# Designing a minibinder for dolichyl-diphosphooligosaccharide--protein glycosyltransferase subunit 2

Target, from Flavobacteriaceae: MNLLKFKDWKKKAENLFGENIEDWKFQCPSCKGVQTLKDFKEAKIKDPETKFYFSCIGRWVENKGCKWTLGGLLQIHKTEVINKDGESIPVFEFDNSTVEK

Starting binder: NFVMKELRNLVREVFKEGVSPEELENFIIELFARHKKGLRPSERMIAFVEKHPALFSMAQYVSDNGLTSDQVIDAIKLVASQ

The predicted pose of the binder on its target:
Amino acid sequence: MNLLKFKDWKKKAENLFGENIEDWKFQCPSCKGVQTLKDFKEAKIKDPETKFYFSCIGRWVENKGCKWTLGGLLQIHKTEVINKDGESIPVFEFDNSTVEK
Amino acid sequence: NFVMKELRNLVREVFKEGVSPEELENFIIELFARHKKGLRPSERMIAFVEKHPALFSMAQYVSDNGLTSDQVIDAIKLVASQ
Repeated sequence: MNLLKFKDWKKKAENLFGENIEDWKFQCPSCKGVQTLKDFKEAKIKDPETKFYFSCIGRWVENKGCKWTLGGLLQIHKTEVINKDGESIPVFEFDNSTVEK
Repeated sequence: NFVMKELRNLVREVFKEGVSPEELENFIIELFARHKKGLRPSERMIAFVEKHPALFSMAQYVSDNGLTSDQVIDAIKLVASQ
């Protein structure tokens, strides 16, 4: 289990993808599909900022992704992020597969 | 009903991956027992799921529909008897 403070998680994402959160790439552990906040906004998914790191886009979009979401019966996540209130939130893993540095 | 019919379809997909009825029953029993205790799946259970992608779909469906261990076990036994 990786337990990260929010600032360290944010810095890791910025090193991989840059400072624009809309470009941060997350991989669903179930379907291996890659998703971003931009994808959620373009699909007009409500409250996308709380969903894109936690639930597969296929819960709202047909023919894309799958129905997986964190927080269910089968808790297989590898990373939790400590928010400013001290709460630990499970997150999808970053997708490193397309990062060439 | 529709929920149980879809559960049986998902069980069939798991069996197509080569998971035996006994393996799946034991996994479900342990998963629910650990969840009741506030425990995550064991490392062996995580490895098992990673080998069998159909388990993700089945487990998510069980969670989304609030199905009980007994309902899932009954579906496994019914499909296995076919």

All structures and binding effects here are computed, and none has been checked by experiment.

## Around the target's W68 and I76

Step 1. Claim: Q60->R, in the binder's helix 4, leaves binding about equal to that of the starting design. True or false?

Result: False; the variant is predicted to bind worse. The binder's Q60 rests against target W68 and hydrogen-bonds to the backbone of target T69. Arginine keeps both contacts and adds packing with T69, while binder V62 picks up target L73. However, it brings a positive charge near target R59, and that repulsion may outweigh the gains. The starting design remains the incumbent, the best so far.

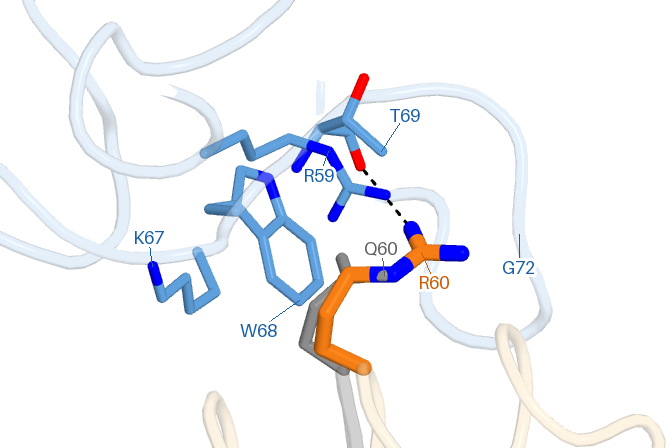
Q60->R near target R59, W68 and T69, with the old side chain gray, the new one orange and target residues blue. Here and below, any dashes link polar atoms that lie close in one sampled model; the text follows the consensus of the predictions, so the two can differ.

Step 2. Is Q60->V a neutral change as far as binding goes?

Result: No, it is predicted to be highly detrimental, and no reliable bound arrangement emerges. Valine is short and has no polar group, so it probably cannot replace glutamine's reach toward target W68 and T69. Q60 stays.

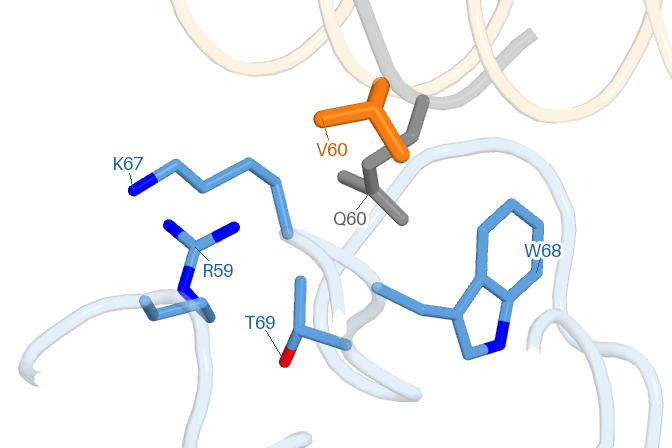
Q60->V beside target R59, K67, W68 and T69.

Step 3. Is the I46->R variant, altered in binder helix 3, a stronger binder?

Result: Yes, stronger by prediction. The binder's I46 only grazes target I76, whereas arginine lies against it and hydrogen-bonds to its backbone. A long side chain with a polar tip seems to suit this loop, even though binder R40 loses its bond to the target's Q75 backbone. This variant becomes the incumbent.

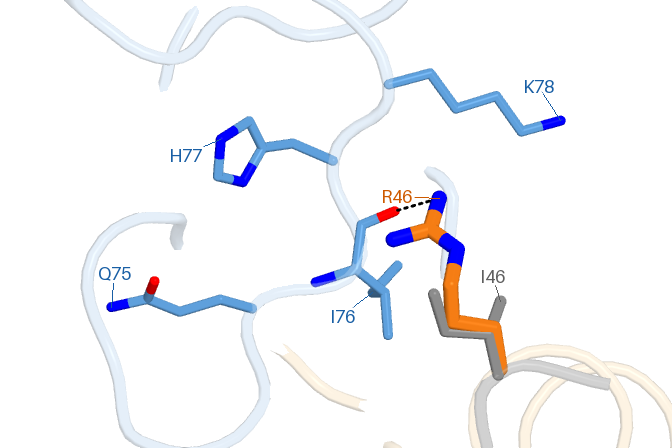
I46->R alongside target Q75, I76, H77 and K78.

## Helices 1 to 4 of the binder

Step 4. Relative to the incumbent, is the L31->I variant, altered in helix 2, a tighter or a looser binder?

Result: Looser, according to the prediction. Both side chains touch target L73 and L74, so the contacts alone do not explain the loss. Isoleucine branches closer to the backbone and may fit this hydrophobic pair less comfortably. L31 is kept.

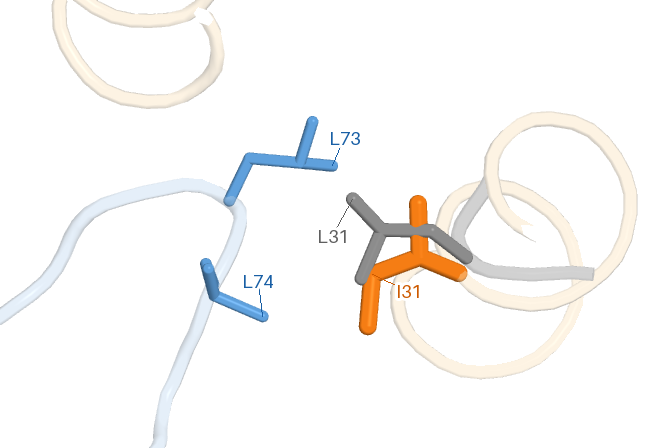
L31->I next to target L73 and L74.

Step 5. What would you expect if Q60->D were applied to the binder?

Result: Expect much weaker binding, as the variant cannot be placed on the target with any certainty. An acid might look attractive near target R59. Yet aspartate is shorter than glutamine and cannot donate a side-chain hydrogen bond, which may cost it the link to the target's T69 backbone. The substitution is dropped.

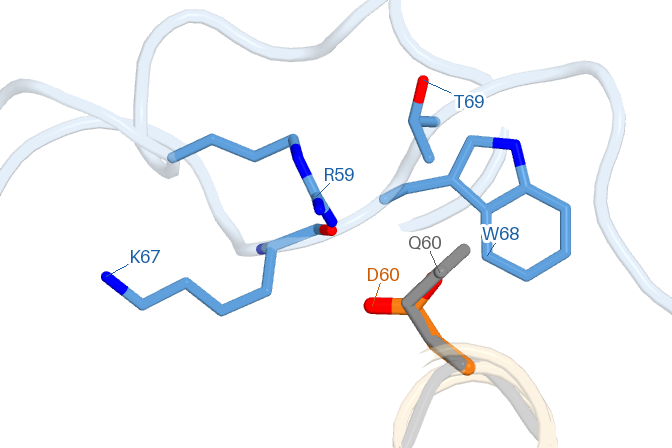
Q60->D laid onto the earlier design's pose, with target R59, K67, W68 and T69.

Step 6. Would K5->N, in helix 1, hurt the binder's grip on the target?

Result: No, binding is predicted to hold steady. Neither lysine nor asparagine makes a lasting target contact here, which likely explains the tolerance. With nothing gained, the incumbent keeps K5.

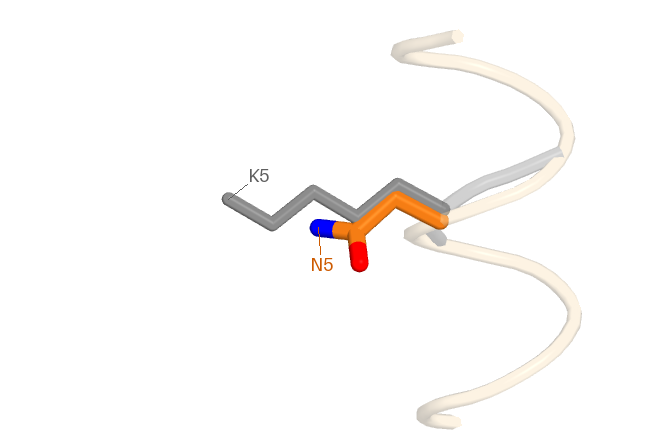
K5->N, with no target residue close enough to be drawn.

Step 7. Claim: the V49->L variant, altered in helix 3, and the incumbent bind about equally. True or false?

Result: False; predicted binding is far worse, with no dependable model of the complex. The binder's V49 nestles against target L74. Leucine is also hydrophobic but one carbon larger, so the loss suggests a space with little room to spare. V49 remains.

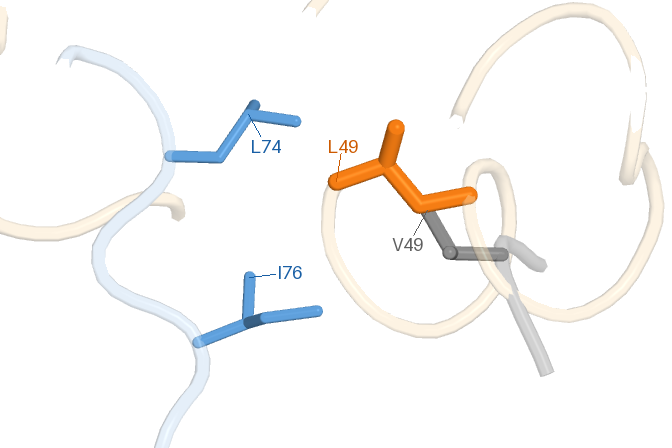
V49->L near target L74 and I76.

## The target's loop from L73 to H77

Step 8. Is R40->K, in the loop after binder helix 2, a neutral change?

Result: No, it is predicted to be severely detrimental, leaving the binder's placement uncertain. R40 leans on target M1 and H77 and hydrogen-bonds to the H77 backbone. Lysine preserves the charge, so arginine's broad, flat tip, with its several hydrogen-bond donors, probably matters too. R40 is retained.

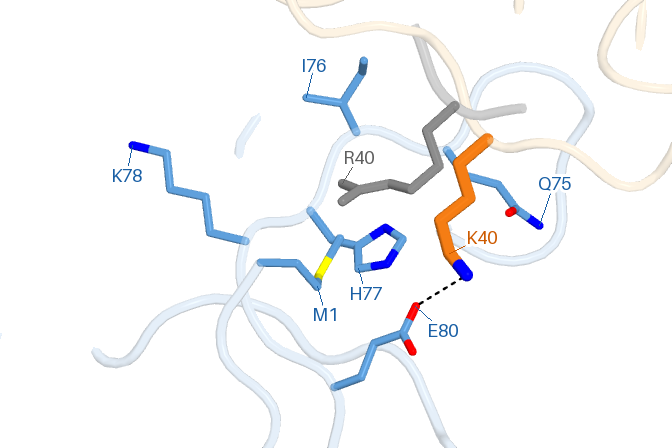
R40->K among target M1, Q75, I76 and H77.

Step 9. Is the R46->Y variant a stronger binder?

Result: No, it is predicted to be far weaker, and no convincing bound structure is found. Tyrosine's stiff ring may be unable to copy the way arginine both packs against target I76 and bonds to its backbone. Since the original isoleucine also trails arginine, hydrophobic bulk alone seems insufficient. R46 carries forward.

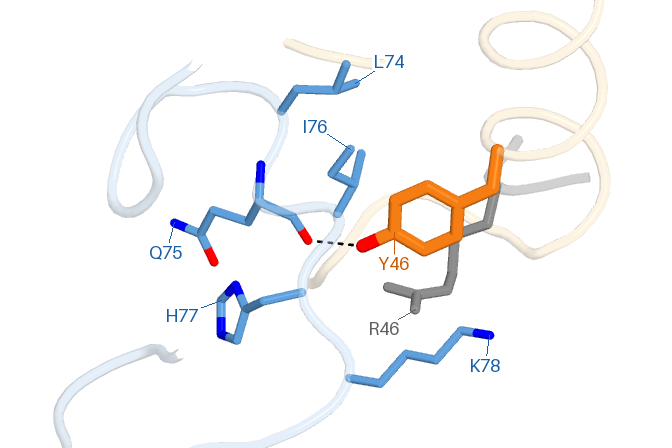
R46->Y beside target Q75, I76 and H77.

Step 10. Relative to the incumbent, is the S63->I variant, altered in helix 4, tighter or looser?

Result: Much looser in the prediction, which yields no trustworthy docking. The binder's S63 hydrogen-bonds to the backbone of target L73. Isoleucine has no hydroxyl for that bond, and its bulk probably crowds the loop. Serine stays.

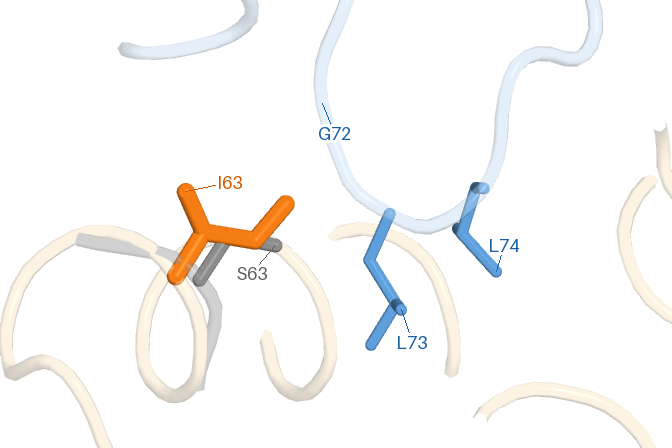
S63->I by target G72, L73 and L74.

## Near the target's R59

Step 11. What would you expect if D64->L were applied to binder helix 4?

Result: Expect far weaker binding; the modelled complex is no longer well defined. The binder's D64 forms a salt bridge with target R59. Uncharged leucine cannot make that pairing, which is the likely reason for the loss. The incumbent keeps D64.

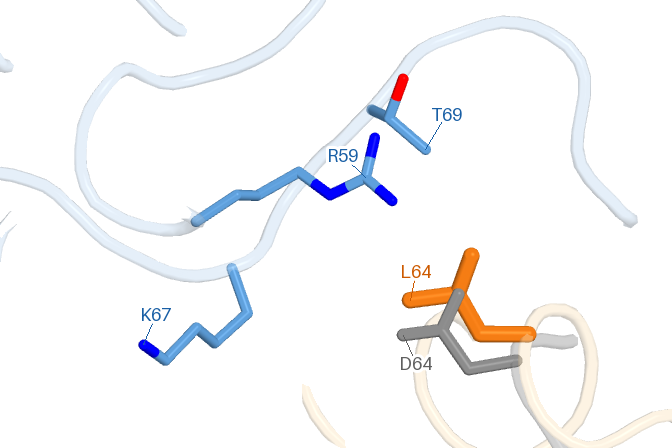
D64->L near target R59, K67 and T69.

Step 12. Would Q60->E hurt the binder's grip?

Result: Yes, it is predicted to weaken binding greatly, and the binding mode is unresolved. Glutamate nearly matches glutamine's shape but trades the amide for a charged group that cannot donate a hydrogen bond. Valine and aspartate also lack a donor, while arginine has donors, keeps the bond to target T69 and loses less. Together these suggest a need for a long donor, preferably uncharged. Q60 is kept.

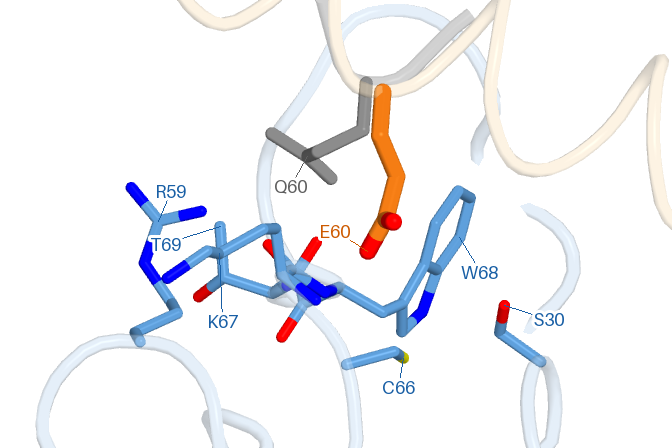
Q60->E laid onto the earlier design's pose, with target R59, K67, W68 and T69.

## Around the target's L74, H77 and W68

Step 13. Claim: the L31->Y variant and the incumbent bind about equally. True or false?

Result: False; the variant is predicted to bind far worse and has no credible position on the target. Tyrosine's large ring and hydroxyl probably fit poorly where leucine meets target L73 and L74. With isoleucine also falling short, this site appears selective for shape. L31 stays.

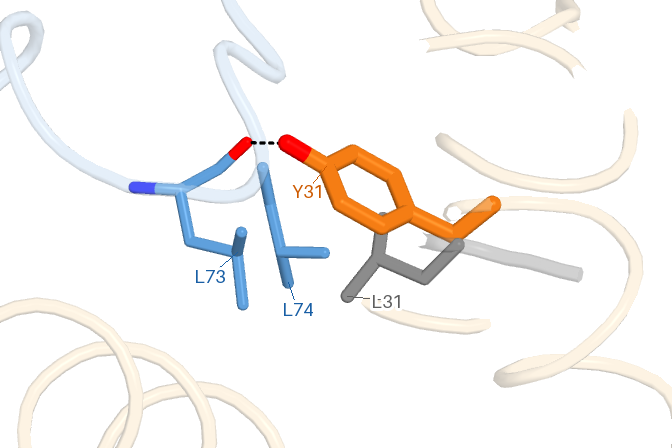
L31->Y beside target L73 and L74.

Step 14. Is R40->I a neutral change as far as binding goes?

Result: No, the predicted harm is large. Isoleucine only brushes target M1, Q75 and H77, losing arginine's packing and its bond to the H77 backbone. Binder R46 gains a bond to the target's Q75 backbone and binder V62 meets target L73, apparently without compensating. As with lysine, the loss points to arginine's reach and bonding tip, so R40 remains.

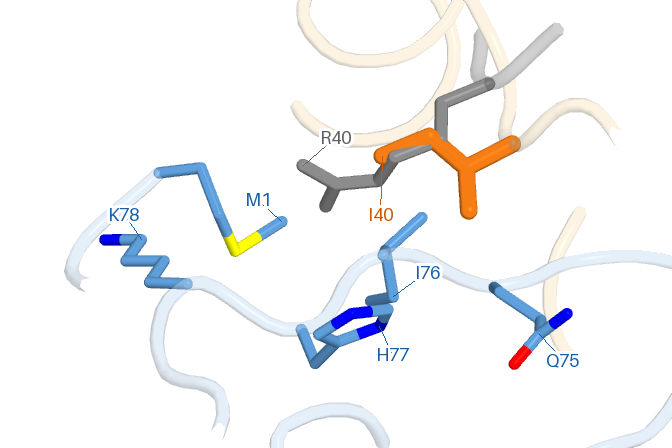
R40->I near target M1, Q75 and H77.

Step 15. Is the F56->M variant, altered in helix 4, a stronger binder?

Result: Yes, it is predicted to be stronger. Methionine touches the same target residues as phenylalanine: P29, S30, W68 and I76. The contacts therefore give no clear reason, though a flexible chain may settle among them better than a rigid ring. This variant, carrying R46 and M56, becomes the incumbent.

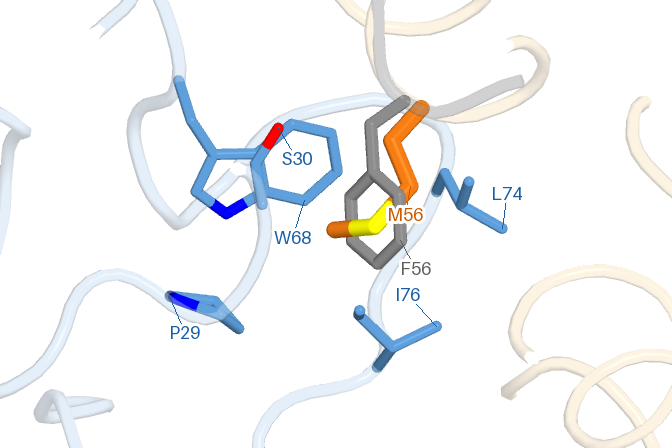
F56->M among target P29, S30, W68 and I76.

Step 16. Relative to the incumbent, is the A59->T variant, altered in helix 4, tighter or looser?

Result: Neither; predicted affinity is about the same. Threonine sits against target L74 as alanine does. Binder P41 gains contact with L74, while binder R46 loses its bond to the target's I76 backbone, and these shifts may offset each other. A59 is kept.

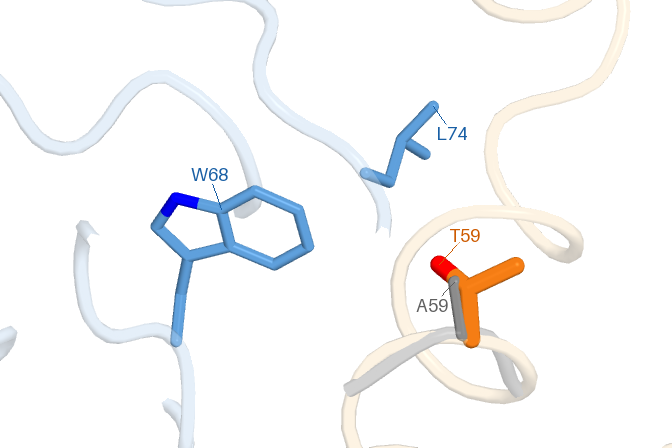
A59->T next to target W68 and L74.

## What the target asks of a binder

The best design carries I46->R + F56->M and is predicted to bind far better than the starting design.

Final binder: NFVMKELRNLVREVFKEGVSPEELENFIIELFARHKKGLRPSERMRAFVEKHPALMSMAQYVSDNGLTSDQVIDAIKLVASQ

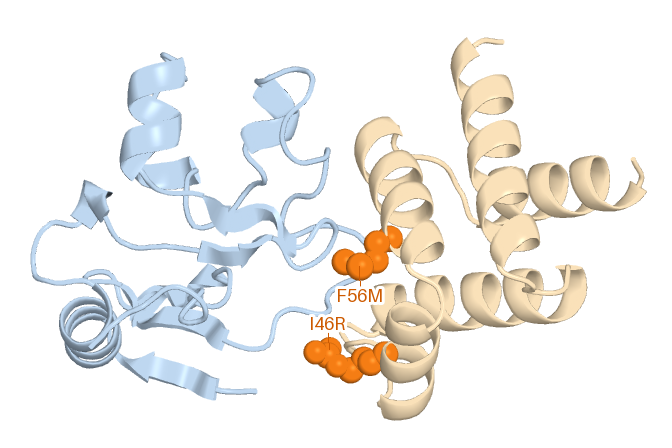
The whole final complex, with the target pale blue, the binder pale orange and the side chains that differ from the start as orange spheres.

The predictions favor a close hydrophobic fit around target L73 and L74, supplied by binder L31, F32, H35, V49 and A59. Leucine is preferred at 31 and valine at 49, while 59 accepts alanine or threonine; 32 and 35 are untested. Flexible methionine is favored over phenylalanine at binder position 56, against target P29, S30, W68 and I76.

They also favor hydrogen bonds to the target's loop backbone: binder R40 to H77, R46 to Q75 and I76, Q60 to T69, and S63 to L73. Binder D64 supplies the acidic partner for target R59.

On these predictions, avoid larger side chains at binder positions 31 and 49, charge or valine at 60, and hydrophobic replacements at 40, 46, 63 and 64. Be wary even of conservative swaps, since L31->I, R40->K, V49->L and Q60->E all weaken predicted binding.